Student: How does a small helical binder cover an oily patch of protein surface while also satisfying the charged and polar groups around its rim? That is the problem posed by this site on a pentatricopeptide repeat-containing protein from Sesamum.

The target sequence is: MSSPKNLNTAAARILHLLATRCETPSHLHQILAQLLIQNLRSDTTVAHRFITACHSLNLLSSAAFPLYINNLTTPHTFVCNTLLKAFSHSSAPQKSPIIYSYMHRNAISVNNYSFPFVLKALADLKLVKEGTNVPLELVA

The starting binder is: NEEEKEEIEEEIEEGQKGGTPEDYIEYFKKEIKKYKKKKNKSKRDKLRLAILKRRLEVGEEFKEKLKKQN

Computed backbone of the complex, before any changes:
């Protein structure tokens, strides 16, 4: 049984590692293991920094998504919005509408920051599907 | 280019009032109307208008999908 003081110290260490020693997928997976051991999955500051690191390493789909979007526990709205934003600015924008639907299905509160990221993702996906045809409003 | 597109998207996102999906759809409609009325549209204005129109289109479609889930 860990004390609240130990959790604060563990969170500070993980945040430090994410900031200074997370340059490869191997580093990220080692930090993920520590995050799970210390039961810091639900800490919103840790989640934000972990998702940001996954985004930088192109590990959103392989690490961030399965960590938070699952049938076991539901993340806080802030964590979901962080994922919505990260995926909408990534090579896998199709995950953002999936996460929004997950929020809806699991009664996770959506707010004014949730919808715009989904719209960016959907708009970009529609443009890709139209990749062989330039939309008329873009032709000079 | 992609850099200019991302700058315009950030401006649109900063200008959004937030709230319900209906609020964002109304915001896009107002912005589209504003830029359609502009007499001498630059290339940047045309790109902004195209981005707004696409976001409105996909926003309406997604809103309808959410309603059908209920």
């Amino acid at each position: 049984m860990s004390s609240p003081k130990n959790l604060n110290t563990a969170a500070a260490r993980i945040l430090h590692l994410l900031a200074t020693r997370c340059e490869t997928p191997s580093h990220l997976h080692q930090i993920l293991a520590q995050l799970l051991i210390q039961n810091l999955r639900s800490d919103t500051t840790v989640a934000h920094r972990f998702i940001t690191a996954c985004h930088s390493l192109n590990l959103l789909s392989s690490a961030a998504f399965p960590l938070y979007i699952n049938n076991l526990t539901t993340p806080h709205t802030f964590v979901c919005n962080t994922l919505l934003k990260a995926f909408s600015h990534s090579s896998a924008p199709q995950k953002s509408p999936i996460i929004y639907s997950y929020m809806h299905r699991n009664a996770i509160s959506v707010n004014n920051y949730s919808f715009p990221f989904v719209l960016k993702a959907l708009a970009d996906l529609k443009l890709v599907k139209e990749g062989t045809n330039v939309p008329l409003e873009l032709v000079a | 280019n992609e850099e200019e597109k991302e700058e315009i998207e950030e401006e649109i996102e900063e200008g959004q009032k937030g709230g319900t999906p209906e609020d964002y759809i109304e915001y896009f409609k107002k912005e589209i109307k504003k830029y359609k009325k502009k007499k001498n549209k630059s290339k940047r204005d045309k790109l902004r208008l195209a981005i707004l129109k696409r976001r409105l289109e996909v926003g309406e479609e997604f809103k309808e999908k959410l309603k059908k889930q209920n």

Tutor: Every structure and binding outcome we discuss comes from computation, with nothing measured. The target's helices offer the hydrophobic side chains Y100, F115, P116, V118, L119 and L122, bordered by K120, D124 and K126 and by a loop bearing N112. The binder meets them mainly with its second and third helices, while its first helix supplies salt bridges. Each mutant is compared with the parent, meaning the best design so far.

Student: What does R55Y do in the binder's third helix?

Tutor: It ranks level with the parent, which stays. The arginine lies against target K120, whereas the tyrosine rests on A123. Elsewhere, binder R54 reaches target K126 and binder Y24 loses a hydrogen bond, so gains and losses may cancel.

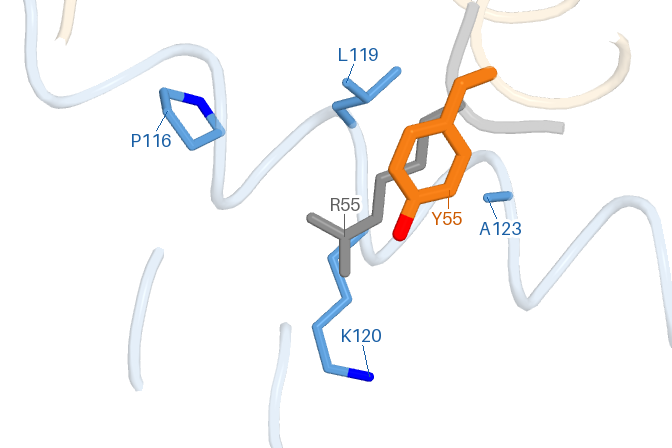
R55Y near target L119, K120 and A123, with the old side chain gray, the new one orange and target residues blue. The close-ups each come from a single predicted structure, whose polar contacts are dashed; the description keeps to bonds found in a majority of the models.

Student: And Y24F/R55Q?

Tutor: Computed binding is essentially unchanged. In the second helix, F24 still covers target F115 and P116 but lacks the hydroxyl that bonds to the N112 backbone. Q55 gives up K120 and only grazes L119, while binder Q69 gains a hydrogen bond to target S101. The ring at 24 seems to matter more than its hydroxyl.

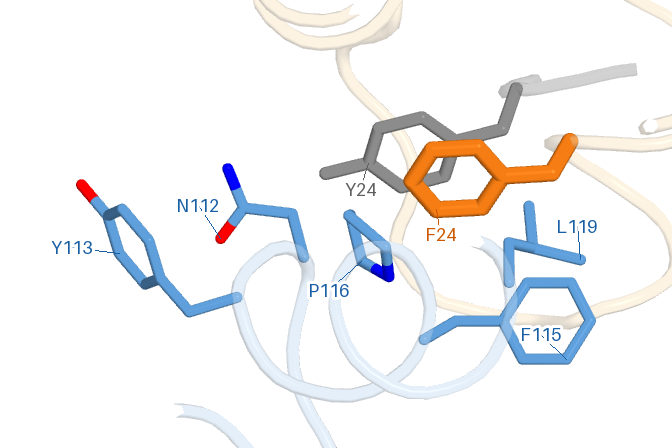
Y24F beside target N112, F115 and P116.

Student: How does Q16V/F28I/V58Y fare?

Tutor: It underperforms in silico. In the parent, the loop residue Q16 touches target P116, F28 covers L119, and V58 sits among L122, A123 and K126. The mutant has no reliable placement on the target. Tyrosine may be too large for the space at 58, but any of these replacements could be responsible.

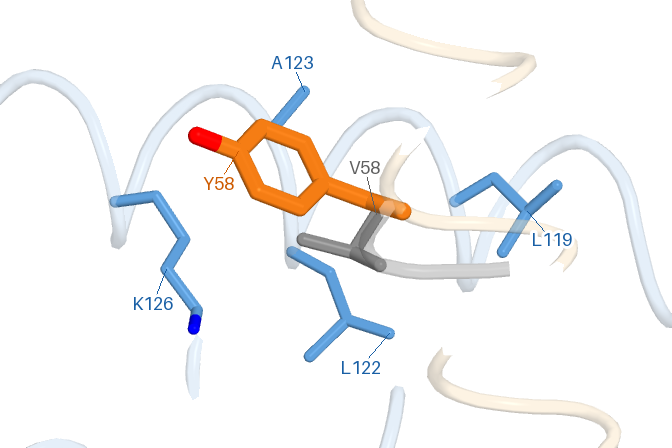
V58Y with target L119, L122, A123 and K126.

Student: What about adding a methyl group with G59A?

Tutor: The ranking hardly moves. Glycine in the third helix only brushes target F115 and L119, and alanine makes proper contact with F115. However, binder K5 loses its salt bridge to target D124, and V58 comes away from A123. The methyl fits without an evident net benefit.

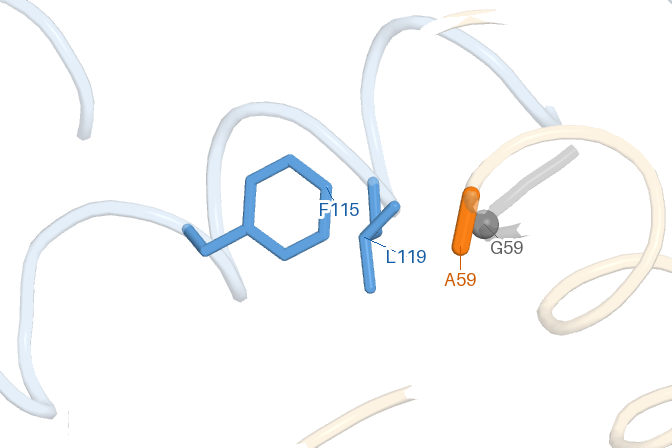
G59A next to target F115 and L119.

Student: And trimming its neighbour, with V58A?

Tutor: That mutant is expected to be a weaker binder. Valine's branched side chain fills the space by target L122, A123 and K126, and with alanine the complex becomes uncertain. This is a lone replacement, so position 58 matters, probably because a methyl leaves that hydrophobic surface poorly covered.

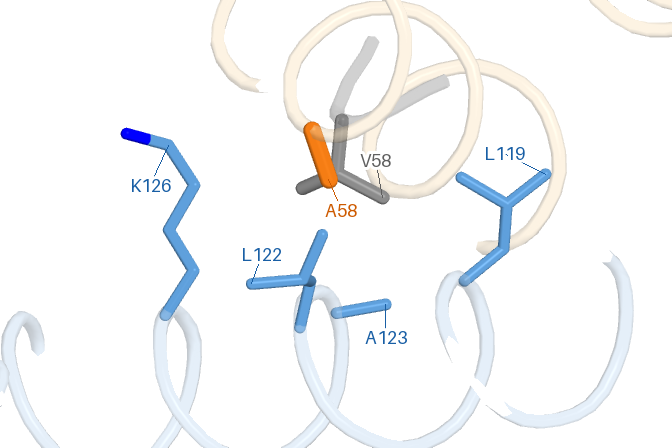
V58A facing target L122, A123 and K126.

Student: What happens with G18A/E61A/L66F?

Tutor: It neither outperforms nor underperforms in silico. Position 18 skims target N112 either way. A61 forfeits the salt bridge to K126, while F66 keeps the leucine's contact with Y100 and adds H104. The binder also shifts, and its E57 loses a salt bridge to K126 as well. Those charge pairs look dispensable here, though new packing may be compensating.

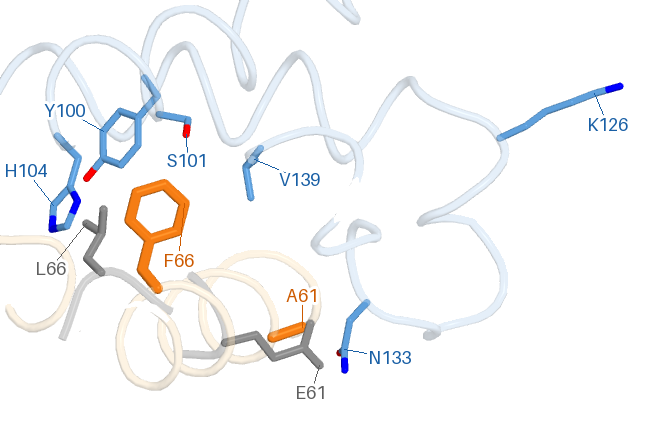
L66F and E61A, with target Y100, H104 and K126.

Student: F62Y adds only a hydroxyl. What follows?

Tutor: Computed binding goes down. Binder F62 nestles among target Y100, F115, V118 and L122, and the tyrosine version yields no dependable pose. A hydroxyl needs both room and a hydrogen-bonding partner, and this oily pocket probably fails to provide at least one of them.

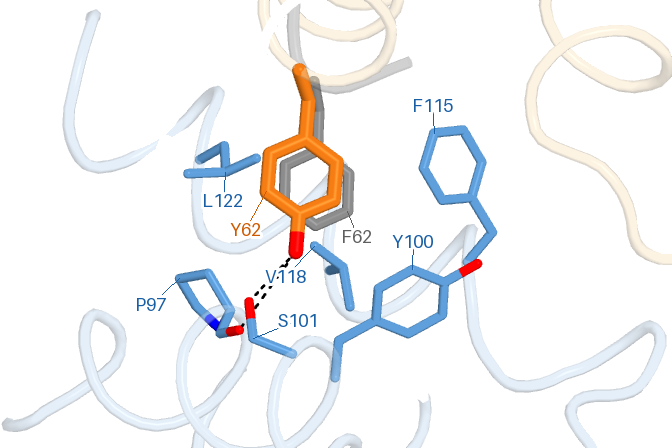
F62Y amid target Y100, F115, V118 and L122.

Student: What about reversing a charge in the first helix with E9R?

Tutor: It ranks worse than the parent. The glutamate forms a salt bridge with target K120, although it also lies near the acidic D124. With arginine, no arrangement is predicted with confidence. A plausible reason is that attraction to K120 turns into repulsion.

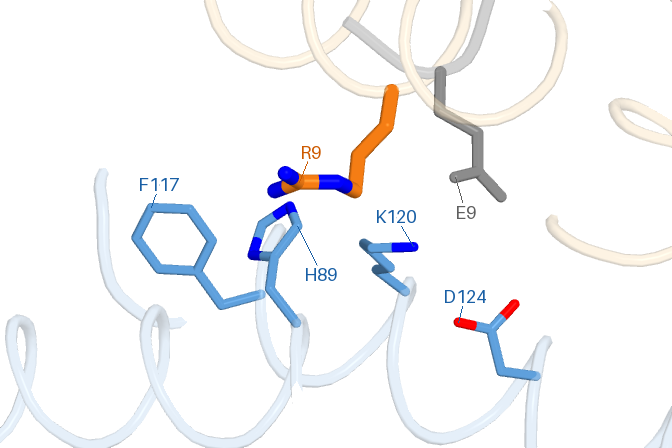
E9R laid onto the parent's pose, near target K120 and D124.

Student: And K53N?

Tutor: Predicted binding stays about where it is. Neither lysine nor asparagine at this third-helix position holds a lasting contact with the target, which would explain the indifference.

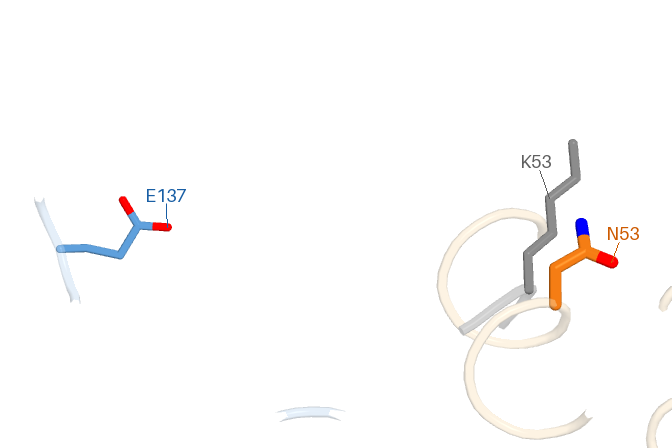
K53N shown with target E137.

Student: How does Y24L/R55H/N70L compare?

Tutor: This one underperforms in silico. In the parent, Y24 lies across target N112, F115 and P116, R55 leans on K120, and the terminal N70 only just reaches H104. The mutant's position is too uncertain to give new contacts. Losing the aromatic ring at 24 is a reasonable suspect, but nothing isolates it.

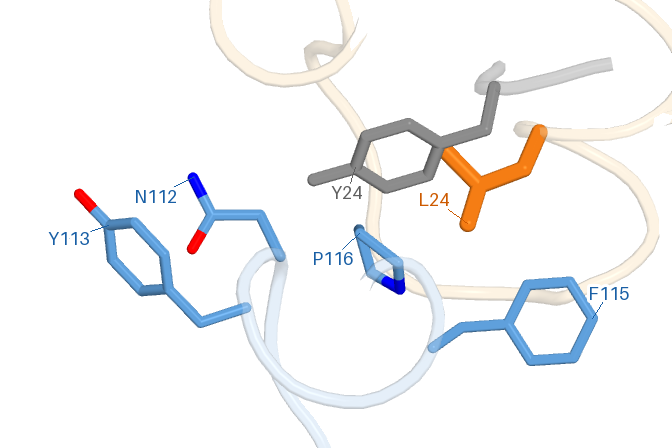
Y24L beside target N112, F115 and P116.

Student: What comes of V58A/F62L?

Tutor: A weaker binder is expected. Both replacements shrink third-helix side chains that share target L122, and no convincing complex emerges. Since V58A is already unfavorable alone, we cannot tell whether leucine could stand in for F62.

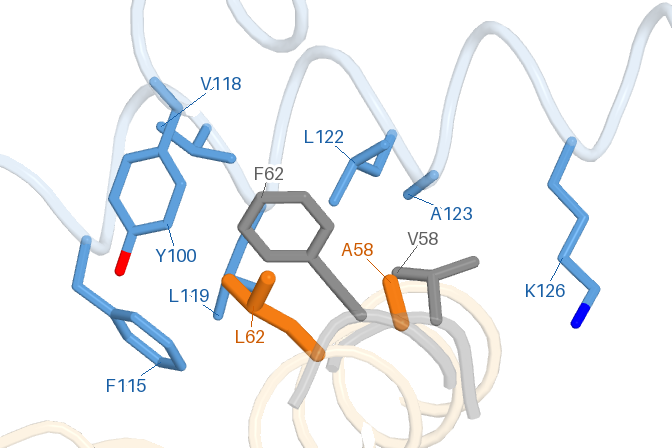
F62L and V58A against target Y100, F115, L122 and A123.

Student: And A50K?

Tutor: It ranks alongside the parent. Neither residue at this third-helix position engages the target steadily, so the added charge finds no stable partner. The salt bridge from binder K5 to target D124 disappears, again without apparent cost.

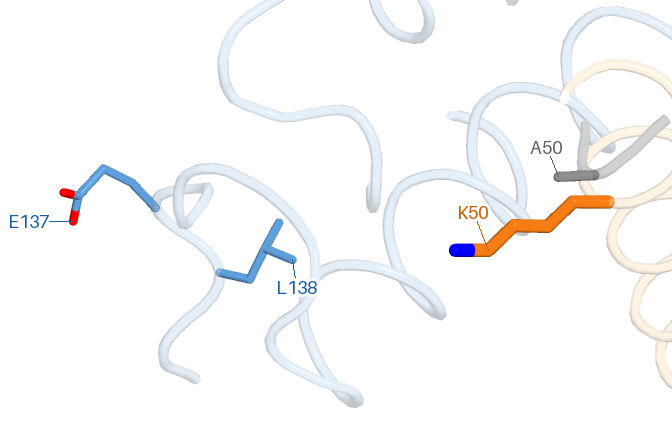
A50K shown with target E137 and L138.

Student: What does P21L do, at the start of the second helix?

Tutor: Computed binding drops sharply. The compact proline sits on target F115, whereas the leucine mutant has no trustworthy pose. Leucine may crowd that spot or disturb the start of the helix, but the contacts do not settle why the loss is so large.

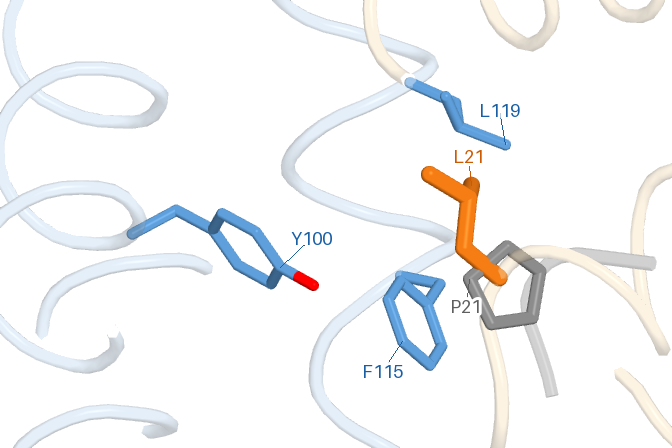
P21L near target Y100, F115 and L119.

Student: And Q16E/K46D/F62Y?

Tutor: It ranks worse, so the starting design remains the parent. Binder Q16 normally touches target P116, K46 has no regular partner, and F62 fills the hydrophobic pocket. The mutant's binding geometry is unresolved. F62Y is unfavorable alone and could account for this; the acidic replacements do not rescue it.

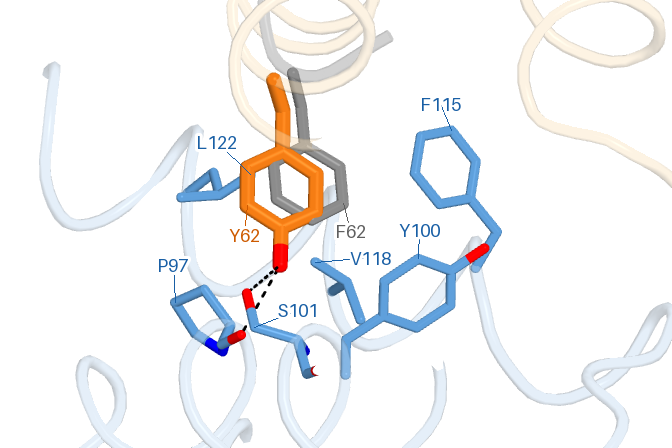
F62Y within the pocket of target Y100, F115, V118 and L122.

Student: What about E13R/R55Y?

Tutor: It outperforms the parent in silico by a wide margin, and both replacements carry forward. In the first helix, E13 hardly reaches target K120, but R13 lies along P116 and F117, where its long hydrocarbon stem can cover nonpolar surface. Y55 now spans L119, K120 and A123, and binder E6 gains a hydrogen bond to target H89.

Student: Yet R55Y alone makes no difference.

Tutor: That points to E13R, either by itself or in cooperation with the tyrosine. Without a mutant carrying only E13R, we cannot separate those possibilities.

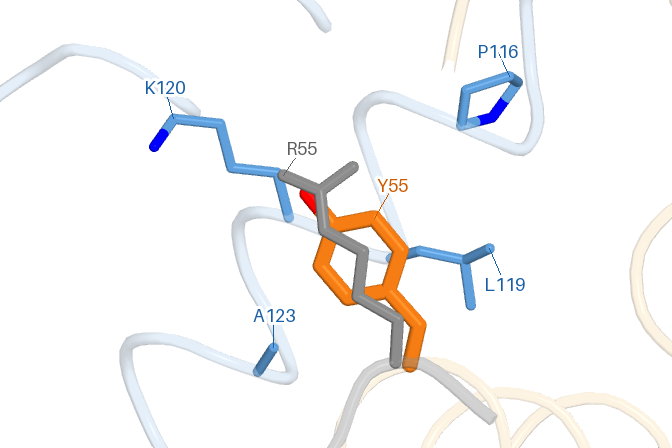
R55Y with target L119, K120 and A123.

Student: On that parent, how does Y24F/R44K/Q69E do?

Tutor: Computed binding goes up, making this the new parent. F24 gives up the hydrogen bond to the target's N112 backbone and packs against that residue instead, keeping F115 and P116. Position 44 stays clear of the target, and E69 only brushes S101, losing the glutamine's faint touch on H104. These small differences do not clearly explain the gain, and no single replacement can claim it.

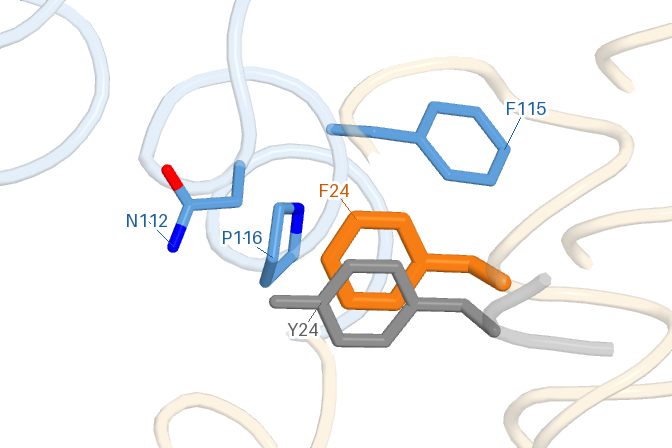
Y24F against target N112, F115 and P116.

Student: And Q16P, in the loop after the first helix?

Tutor: It is expected to be a stronger binder, so it becomes the parent. In the preceding design Q16 scarcely meets target N112, whereas P16 hydrogen-bonds to it through the binder's backbone. Binder R13 also gains a backbone bond to N112 and contact with Y113, and E14 bonds to Y113, although E6 lets go of H89 and K120. Proline restricts the backbone, which may hold this loop in a shape that suits the target's loop.

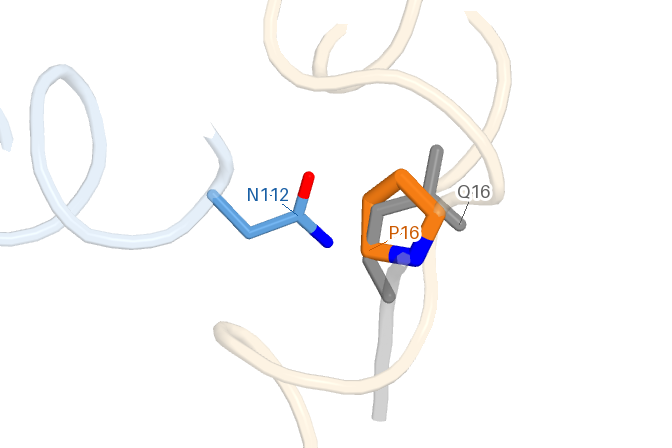
Q16P next to target N112.

Student: What does E9F/P21N bring?

Tutor: Its rank is about the same, so the parent is retained. F9 trades the salt bridge with target K120 for packing against P116, F117 and K120, while binder E6 takes over the charge pairing. N21 keeps contact with F115 and adds a hydrogen bond to Y100, but the bonds from binder E14 and P16 to the target's loop are lost. In this setting, neither glutamate at 9 nor proline at 21 is indispensable.

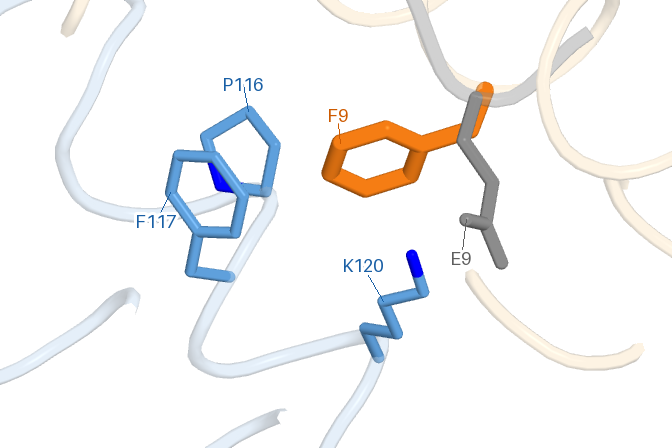
E9F alongside target P116, F117 and K120.

Student: Which design comes out best overall?

Tutor: The one carrying E13R/Q16P/Y24F/R44K/Y55 in place of R55, together with Q69E. It ranks far better than the start, and its interface is predicted with confidence.

Its sequence is: NEEEKEEIEEEIREGPKGGTPEDFIEYFKKEIKKYKKKKNKSKKDKLRLAILKRYLEVGEEFKEKLKKEN

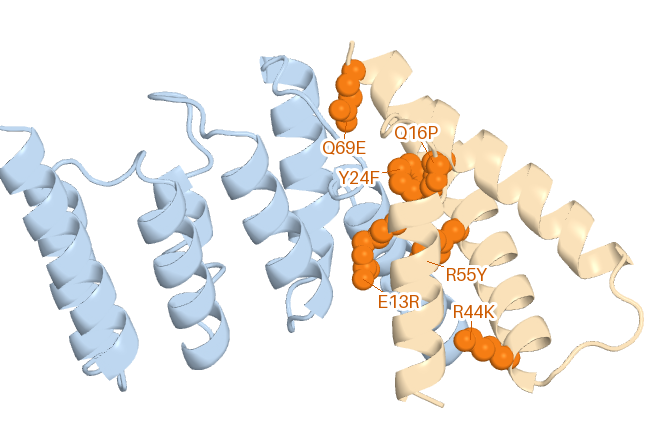
The final complex, with the target pale blue, the binder pale orange and side chains that differ from the start as orange spheres.

Student: So what does this target want from a binder?

Tutor: The predictions favor a closely fitted hydrophobic core. Binder position 62 suits phenylalanine, in the pocket of target P97, Y100, F115, V118 and L122, and position 58 suits valine, against L119 and L122. Around them, the best design places an aromatic ring at 24 over F115 and P116, F28 and Y55 on L119, and L66 on Y100. Position 21, on F115, accepts proline or, alongside E9F, asparagine.

At the rim, they favor arginine at 13 along target P116 and F117, at least when paired with Y55, and proline at 16, with the binder's backbone bonding to N112. Binder E9, E57 and E61 complement target K120 and K126, though these salt bridges seem negotiable. The things to avoid are a hydroxyl on the ring at 62, alanine at 58, leucine at 21 and arginine at 9, facing target K120.